# Shaping an antibody Fv against ubiquitin-related modifier 1

The target, ubiquitin-related modifier 1 homolog from Caenorhabditis elegans: MSTIPVTIDFSGGAEFLVKAKAQKVQIPADSTLRDVLKFVRDNLVTDVHRINMLLNDDASEVAHGVITLINDTDTGLLLEYDTVIEAGDTITFVSTLHGG

The starting Fv: VH: EVQLVESGGGLVQPGGSLRLSCAASGFTFSDSPMNWVRQAPGKGLEWVGEIREKENDYTTHYAESVKGRFTISRDDSKNSLYLQMNSLKTEDTAVYYCARFDFYYDYSEDESDLLSPWGQGTTVTVSS VL: DIVMTQTPLSLSVTPGQPASISCKSSQSLGKYPPYTGLNWVLQKPGQSPQRLIYEASKRDSGVPDRFSGSGSGTDFTLKISRVEAEDVGVYYCMQTFSNPTFGQGTKLEIK

Folding the sequences together gives this model.
């Protein structure tokens, strides 16, 4: 299975749910943003008791008040969760409802 | 190649202070999180703490047993890692190692294939 | 903190025979193999620790292929297909998924 390098960033309070606010990772080639959400749930969230501050129950969408960016572009301006991730992309999770 | 050399260990009384150093070479120190690990005589390995790299704001984390007493710092211009130990207790007696655990800077290529040596360690003895 | 539990704690093996060490974590260490934060570390007598396996199953450079790691989630295994005299020492599993923690160690001796 081929993989691509990406950077996953967390801010606005989301960084407290993971090991580091900026992480360089390898994900499967042809992953969508929705696949990245599942990757984050399964591999990056270290605070398993507060995961719903970042993701819904099945990691199909971000939690209320969380924004996703790809290369600083709001994914609402792209294909949302169906956006295909490319090598070198930076995916950012920004919590707008949690204290930092 | 990759080398980590600890120094600064010695004999100190309970309640005393000591500063350990770790000189790093053979890798891009400024991109790497760094860790301190200790091993009490005849015991297993115990993580002491980490300091993140510049990209992650040099954030530090500590084992509960040392929190509030130990401080990790780094000087990227000197490729050096430090451990300031205050309010030392006899249970802090150990060999202290610096270590590099994370290779995620270029995860799929060169860094994952490099040897990841630990240093030789420096001995701290806390006794009356 | 994630608790790492090793079994057995001591192992005596005839040269040329296989050995197997189990490590269990109190929490998943990642499900996607490159991010399984499980490592195996060997400390030979009188020496500093050295990493053998990272990402649960990848051998470090220079580690003989008789060493293999496997497992995912919470259950991990280190196997040595044919134990040699140079393999004696204490084997630790270590997780780096969160703040690092170590198993208790498994002392391997030659019978």
């Amino acid at each position: 299975m081929s993989t691509i390098p990406v950077t996953i960033d967390f801010s606005g309070g989301a960084e407290f749910l993971v090991k580091a606010k900026a992480q360089k990772v390898q994900i499967p080639a042809d992953s969508t943003l929705r696949d990245v959400l599942k990757f984050v749930r399964d591999n990056l969230v270290t605070d398993v008791h507060r995961i719903n501050m970042l993701l819904n129950d099945d990691a199909s969408e971000v939690a209320h008040g969380v924004i996703t960016l790809i290369n600083d572009t709001d994914t609402g301006l792209l294909l949302e969760y169906d956006t295909v991730i490319e090598a070198g992309d930076t995916i950012t999770f920004v919590s707008t409802l949690h204290g930092g | 190649e990759v080398q980590l050399v600890e120094s600064g260990g010695g004999l100190v009384q309970p309640g005393g202070s000591l500063r350990l150093s770790c000189a790093a070479s053979g890798f891009t120190f400024s991109d790497s999180p760094m860790n301190w690990v200790r091993q009490a005589p005849g015991k297993g390995l115990e993580w002491v703490g980490e300091i993140r790299e510049k990209e992650n704001d040099y954030t530090t984390h500590y084992a509960e047993s040392v929190k509030g007493r130990f401080t990790i710092s780094r000087d990227d211009s000197k490729n050096s890692l430090y451990l300031q130990m205050n309010s030392l207790k006899t249970e802090d007696t150990a060999v202290y190692y610096c270590a590099r655990f994370d290779f995620y800077y270029d995860y799929s290529e060169d860094e994952s294939d490099l040897l990841s040596p630990w240093g030789q360690g420096t001995t701290v003895t806390v006794s009356s | 903190d994630i608790v790492m539990t090793q079994t057995p704690l001591s192992l005596s093996v005839t040269p040329g025979q296989p050995a197997s060490i189990s490590c269990k974590s109190s929490q998943s260490l990642g499900k996607y193999p490159p991010y399984t934060g499980l490592n195996w570390v060997l400390q030979k007598p009188g020496q500093s620790p050295q990493r053998l396996i990272y990402e649960a199953s990848k051998r470090d450079s220079g580690v003989p292929d008789r060493f293999s790691g496997s497992g995912s989630g919470t259950d991990f295994t280190l196997k040595i297909s044919r134990v040699e005299a140079e393999d004696v020492g204490v084997y630790y599993c270590m997780q780096t998924f969160s703040n690092p923690t170590f198993g208790q160690g498994t002392k391997l001796e030659i019978k």

Binder residues carry H: or L: for the heavy or light chain, and target residues have no prefix. Numbering is sequential along each chain.

The site spans a loop and strand from K19 to Q26, a helix bearing F39, D42 and N43, and a loop containing V45, T46 and V48. The heavy chain faces the lysines K19, K21 and K24, while the light chain mainly covers the helix and the loop after it. All structures and binding effects here are computed, not measured. Each variant is built on and compared with the template, the best design so far.

## Variant 1

H:N56Y + L:Y35V comes out far behind in the prediction. In CDR-H2, H:N56 hydrogen-bonds to the backbone of K21 and A22. In CDR-L1, L:Y35 lies against V25, F39 and N43 and bonds to the Q26 backbone. The variant cannot be placed reliably, and either the bulky tyrosine or the short valine could be responsible.

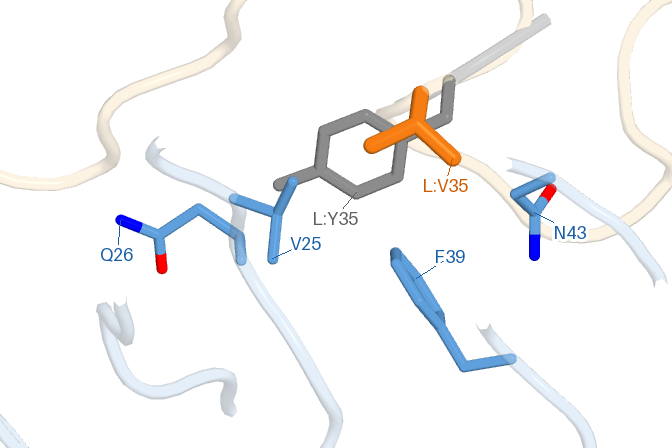
L:Y35V is shown with the old side chain gray, the new one orange, and target residues V25, Q26, F39 and N43 blue. Dashes in these pictures mark polar contacts in a single prediction; a bond that most other predictions lack is treated as absent in the text.

## Variant 2

L:K31T + L:F97Q is much less likely to bind, by the model. In the template, L:K31 of CDR-L1 touches D42, and L:F97 of CDR-L3 rests on N43, V45 and T46. No dependable binding mode emerges, possibly because glutamine cannot replace the ring's nonpolar surface, although shortening the lysine may also matter.

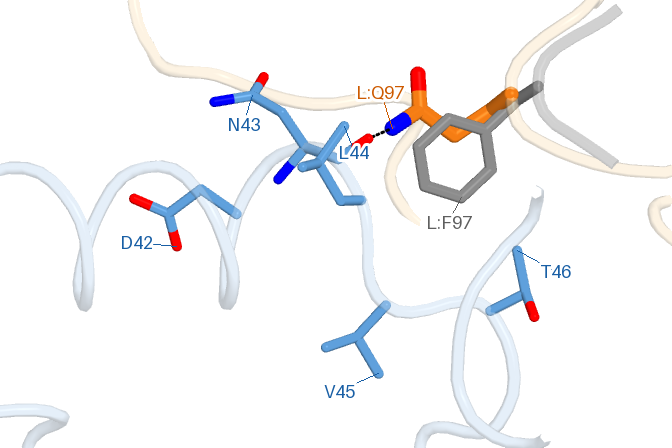
L:F97Q appears beside target residues D42 to T46.

## Variant 3

H:E55D + L:T96Q probably comes out behind in the prediction. The shorter CDR-H2 acid keeps its salt bridge to K24 but loses contact with A22. In CDR-L3, position L:96 still bonds to K19 through its backbone. Packing elsewhere is both gained and lost, leaving the cause unclear.

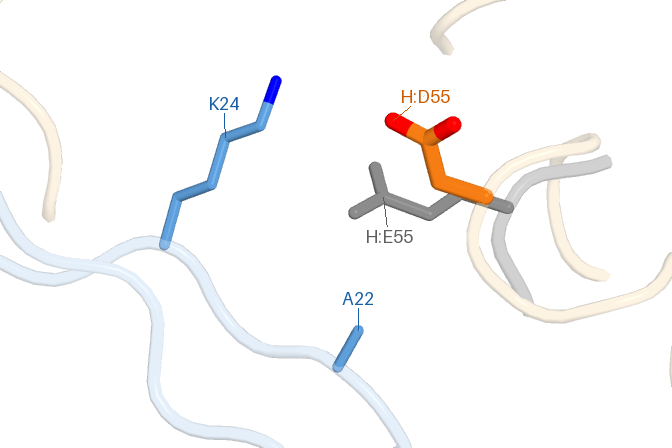
H:E55D is drawn with target residues A22 and K24.

## Variant 4

H:P33Y is expected to be a far weaker binder. This CDR-H1 proline has no lasting target contact, and the variant's placement is uncertain, so contacts do not explain the result. The larger ring may fit poorly among this template's neighbouring side chains.

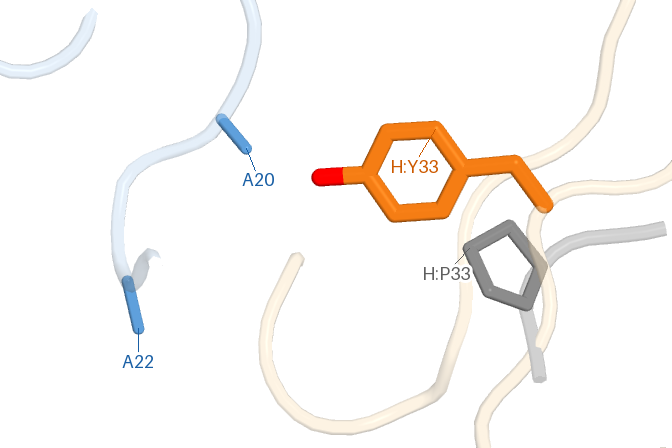
H:P33Y is shown near target residues A20 and A22.

## Variant 5

H:D102G + H:Y104Q falls behind in the prediction. These CDR-H3 substitutions remove a salt bridge to K19 and packing against K24, respectively, and neither new residue steadily engages the target. H:E55 also loses its bridge to K24. New contacts from H:Y105 and H:D106 apparently do not compensate.

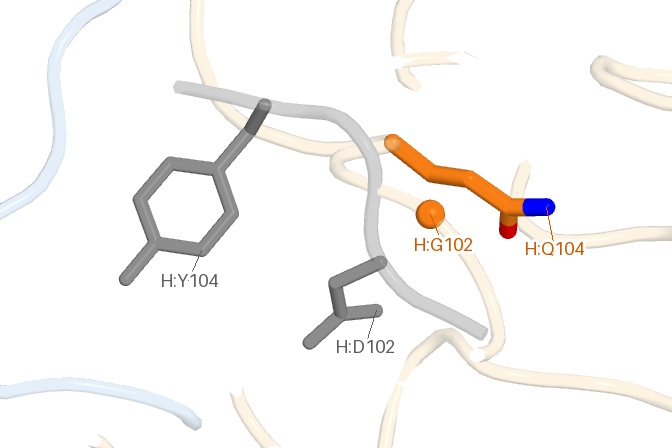
H:D102G + H:Y104Q is shown with the old binder laid onto the new pose and no target residue close enough to draw.

## Variant 6

H:R52Q is expected to be a stronger binder and becomes the template. The CDR-H2 arginine holds a positive charge near K19, whereas neutral glutamine hydrogen-bonds to that lysine's backbone. H:Y104 also gains contact with A20. Trading repulsion for a hydrogen bond plausibly explains the gain in this setting.

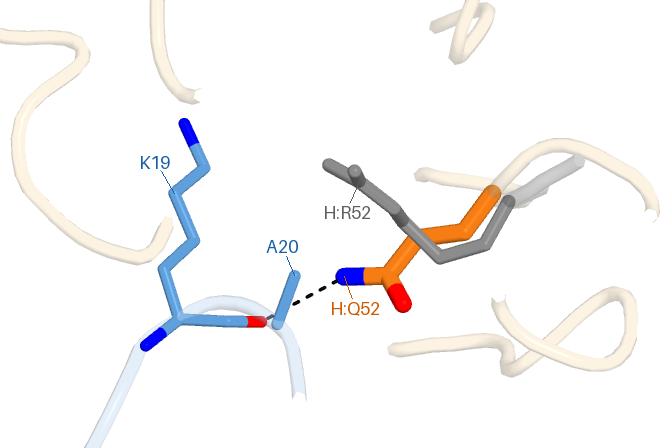
H:R52Q appears with target residues K19 and A20.

## Variant 7

By the model, H:Y105K + L:S98M is less likely to bind. The CDR-H3 tyrosine only grazes K24 and V25, while the new lysine lies against K24, perhaps bringing like charges too close. In CDR-L3, methionine touches T46 as serine does, so its bulk adds no new partner.

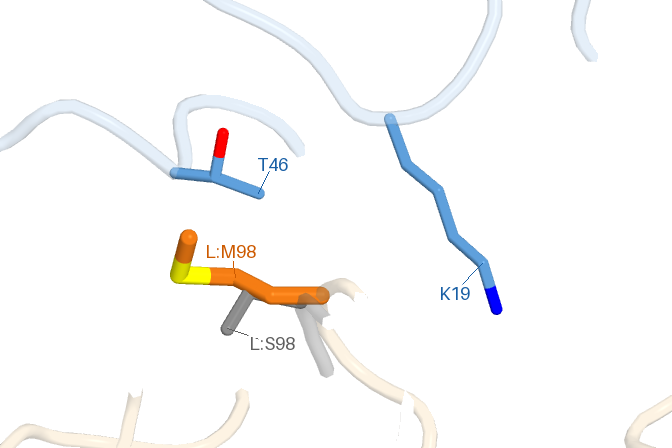
L:S98M is drawn beside target residues K19 and T46.

## Variant 8

H:N56Q + L:Q27N comes out about level in the prediction, and the template stays. H:Q56 keeps the backbone bond to A22 but not to K21. In CDR-L1, L:N27 still touches V48 but loses the bond to the T46 backbone. Added packing along K19 to A22 may offset these losses.

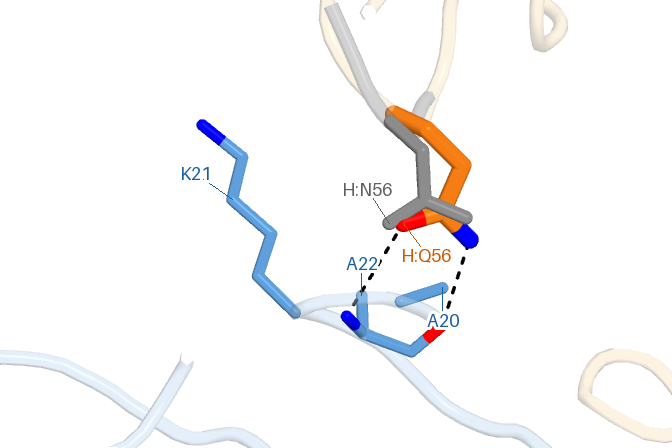
H:N56Q is shown with target residues A20, K21 and A22.

## Variant 9

A much weaker binder is expected from H:N56F + L:F97N, for which no trustworthy complex emerges. Phenylalanine cannot make asparagine's side-chain hydrogen bonds to K21 and A22, and asparagine offers little nonpolar surface to V45 and T46. Either mismatch could account for the loss.

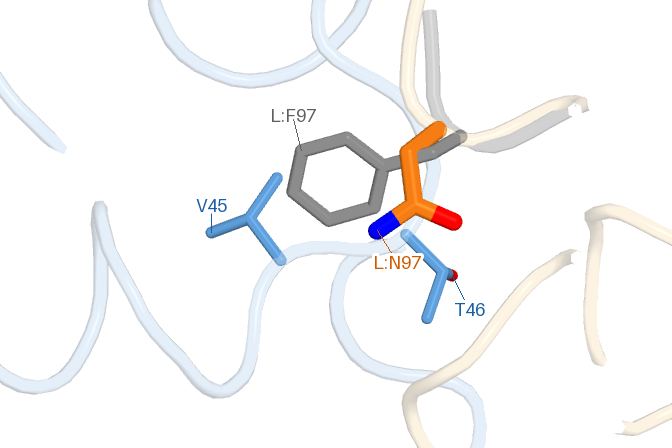
L:F97N appears near target residues V45 and T46, with the old binder laid onto the new pose.

## Variant 10

The prediction puts L:Y35L + L:T96Q behind the template. Leucine preserves packing against V25 and F39 but loses the N43 contact and the bond to the Q26 backbone. Since L:Q96 retains its backbone bond to K19, the missing tyrosine ring and hydroxyl are the likelier cause.

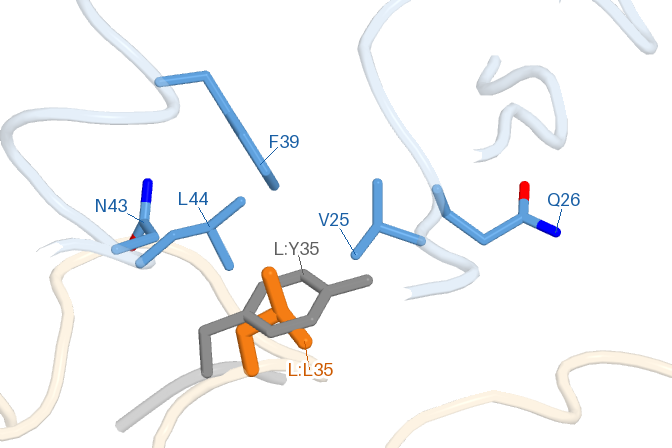
L:Y35L is drawn among target residues V25, Q26, F39 and N43.

## Variant 11

H:Y107T + L:T96Y is about as likely to bind as the template, by the model, and is not kept. In CDR-H3, packing against Q26 fades to a glancing touch, while H:E50 of CDR-H2 gains a salt bridge to K19. The backbone bond from L:96 survives again, suggesting that it depends little on the side chain.

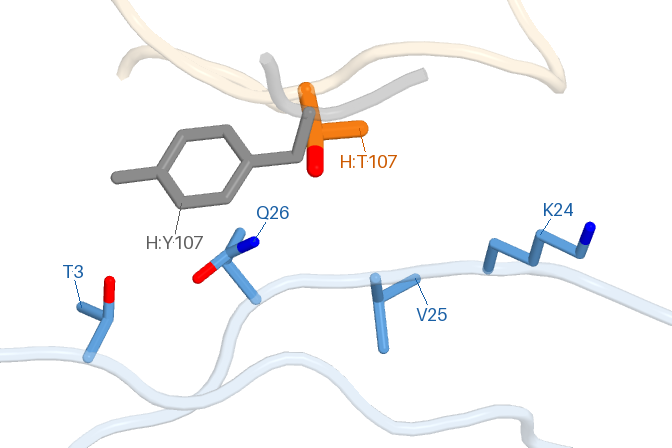
H:Y107T is shown with target residues T3, K24, V25 and Q26.

## Variant 12

H:N56A + H:Y104Q lands far behind in the prediction. Alanine cannot reproduce the hydrogen bonds to K21 and A22, and glutamine replaces a ring that rests on K19 and A20 in this template. With no reliable structure for the pair, their effects cannot be separated.

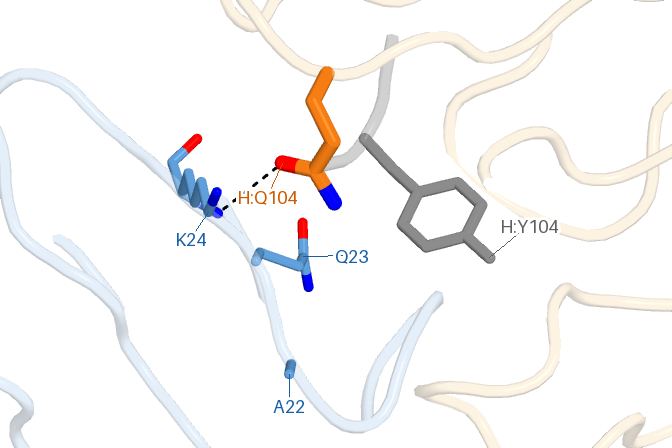
H:Y104Q appears near target residues A22, Q23 and K24, with the old binder laid onto the new pose.

## Variant 13

H:P33Y + H:Y104P comes out ahead in the prediction, and both substitutions are carried forward. H:Y33 now lies against K19, while position H:104 gives up K19 and A20. Unlike in variant 4, the new tyrosine has H:Q52 and H:P104 for company. Either may make room for it, letting one ring take over from another.

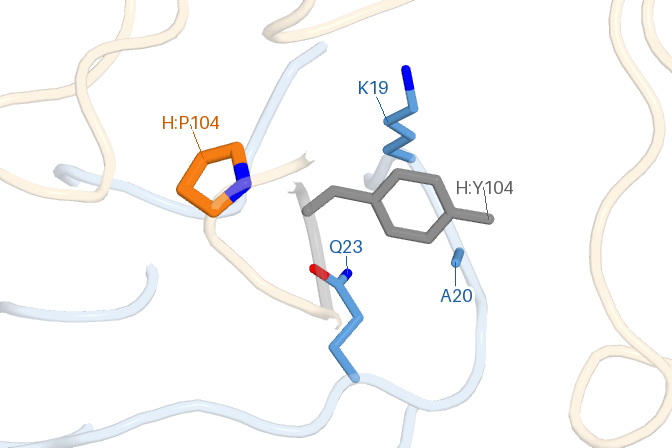
H:Y104P is drawn with target residues K19, A20 and Q23.

## Variant 14

H:Y33P + H:Q52R is expected to bind about equally well, so the template stands. The ring contact and hydrogen bond to K19 disappear, the like charge returns, and H:E55 loses its bridge to K24. New packing against A20, A22 and K24 may compensate, suggesting that the value of H:Y33 and H:Q52 depends on their surroundings.

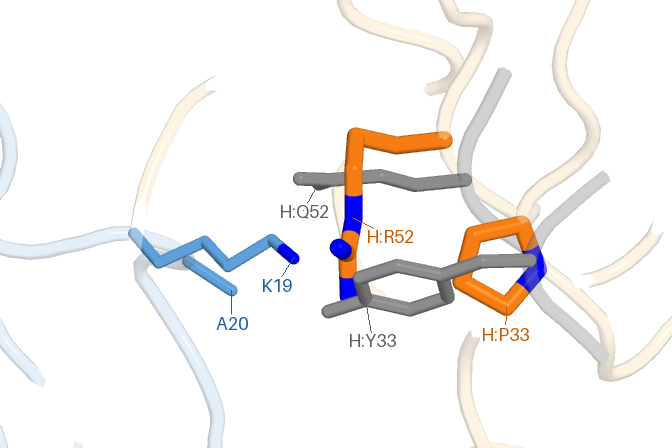
H:Y33P + H:Q52R is shown beside target residues K19 and A20.

## Variant 15

The model makes H:Q52W + L:F97A far less likely to bind and finds no convincing placement. Tryptophan may crowd the spot where glutamine bonds to the K19 backbone, while alanine removes the ring covering N43, V45 and T46.

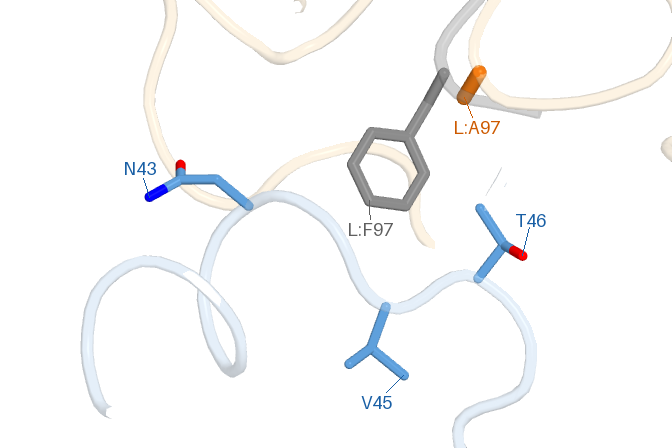
L:F97A appears with target residues N43, V45 and T46.

## Variant 16

H:Y105G + L:Y32D is more likely to bind, by the model, and becomes the template. The CDR-L1 aspartate gives up F39 but keeps the backbone bond to N43, adding packing and a side-chain hydrogen bond there. Glycine drops the contacts with K19 and Q23, and H:F103 of CDR-H3 reaches Q23 instead. A carboxylate suits the N43 amide, though either substitution could supply the gain.

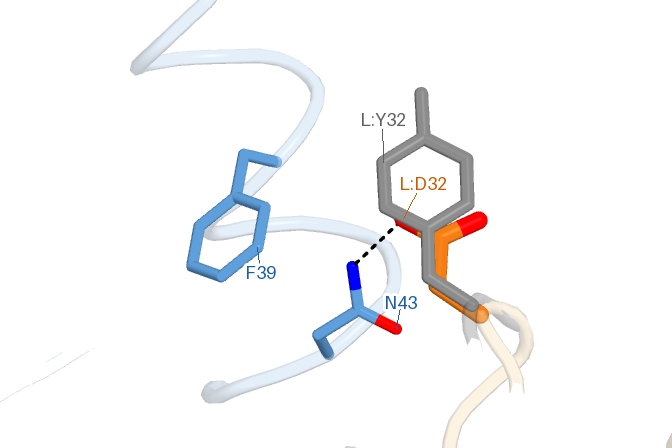
L:Y32D is drawn beside target residues F39 and N43.

## Variant 17

H:F103K + L:Y35D is expected to be a far weaker binder, and its position on the target is unresolved. Lysine replaces a ring touching K19, A20 and Q23 and may be repelled by K19. Aspartate probably suits the nonpolar V25 and F39 poorly.

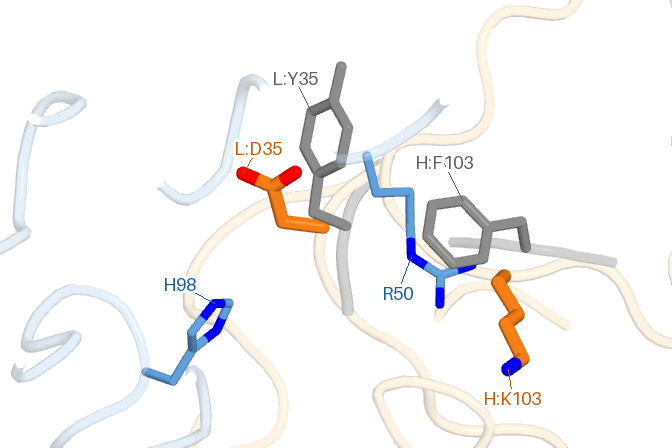
H:F103K + L:Y35D is shown near target residues R50 and H98, with the old binder laid onto the new pose.

## Variant 18

In the prediction, H:Y33P + L:D32Y falls far behind. L:Y32 regains F39 but retains only its backbone bond to N43, and H:P33 loses the tyrosine's faint contact with A20 and A22. The H:E50 bridge to K19 and CDR-H3 contacts with Q23 and Q26 also vanish, suggesting a wider loosening.

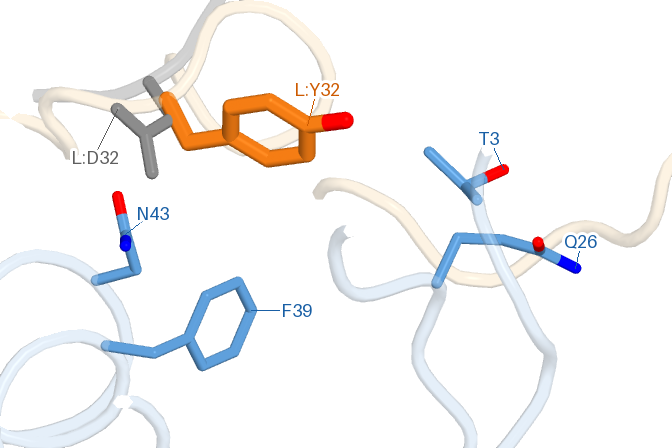
L:D32Y appears with target residues T3, Q26, F39 and N43.

## Variant 19

H:D106Y + L:S98A comes out slightly ahead in the prediction and is kept. Neither residue at H:106, in CDR-H3, steadily touches the target, and alanine preserves serine's backbone bond to K19 and contact with T46. The small gain may be indirect, through a new salt bridge between L:K31 and D42.

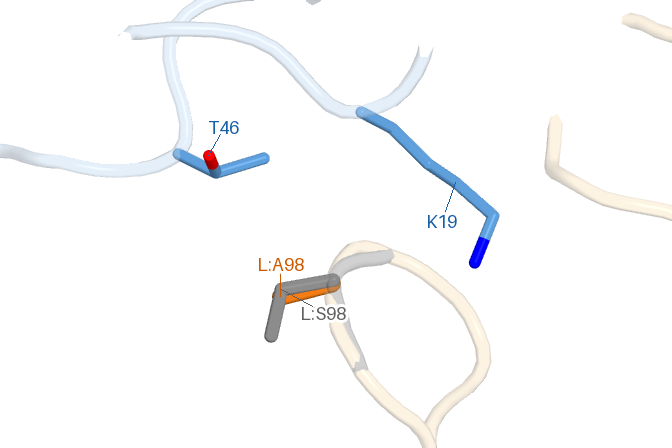
L:S98A is drawn with target residues K19 and T46.

## What the target wants

The best design is variant 19: VH: EVQLVESGGGLVQPGGSLRLSCAASGFTFSDSYMNWVRQAPGKGLEWVGEIQEKENDYTTHYAESVKGRFTISRDDSKNSLYLQMNSLKTEDTAVYYCARFDFPGYYSEDESDLLSPWGQGTTVTVSS VL: DIVMTQTPLSLSVTPGQPASISCKSSQSLGKDPPYTGLNWVLQKPGQSPQRLIYEASKRDSGVPDRFSGSGSGTDFTLKISRVEAEDVGVYYCMQTFANPTFGQGTKLEIK

It carries H:P33Y + H:R52Q + H:Y104P + H:Y105G + H:D106Y + L:Y32D + L:S98A and is expected to be a far stronger binder than the starting Fv.

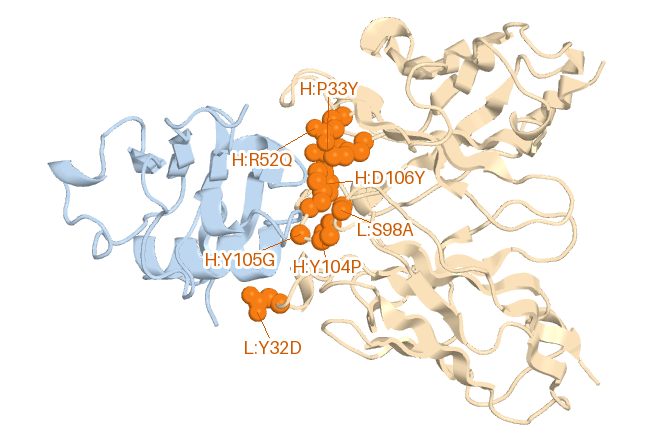
The whole final complex shows the target in pale blue, the binder in pale orange, and side chains that differ from the start as orange spheres.

The predictions favor acids facing the target's lysines: H:E50 at K19, H:D57 at K21 and H:E55 at K24. Neutral amides at H:52 and H:56 bond to the nearby backbone, and rings at H:33 and H:103 lie against K19. Tyrosine at H:33 is favored here only alongside H:Q52 and H:P104.

On the light chain, they favor tyrosine at L:35, which both covers V25 and F39 and bonds to Q26, and phenylalanine at L:97 over N43, V45 and T46. Aspartate at L:32 engages N43, lysine at L:31 pairs with D42, and a small residue suffices at L:98.

The predictions argue against adding positive charge near the lysines, putting a ring or alanine at H:56, and removing the rings at L:35 or L:97. Most of this evidence comes from paired substitutions, so it supports the overall pattern more firmly than any single choice.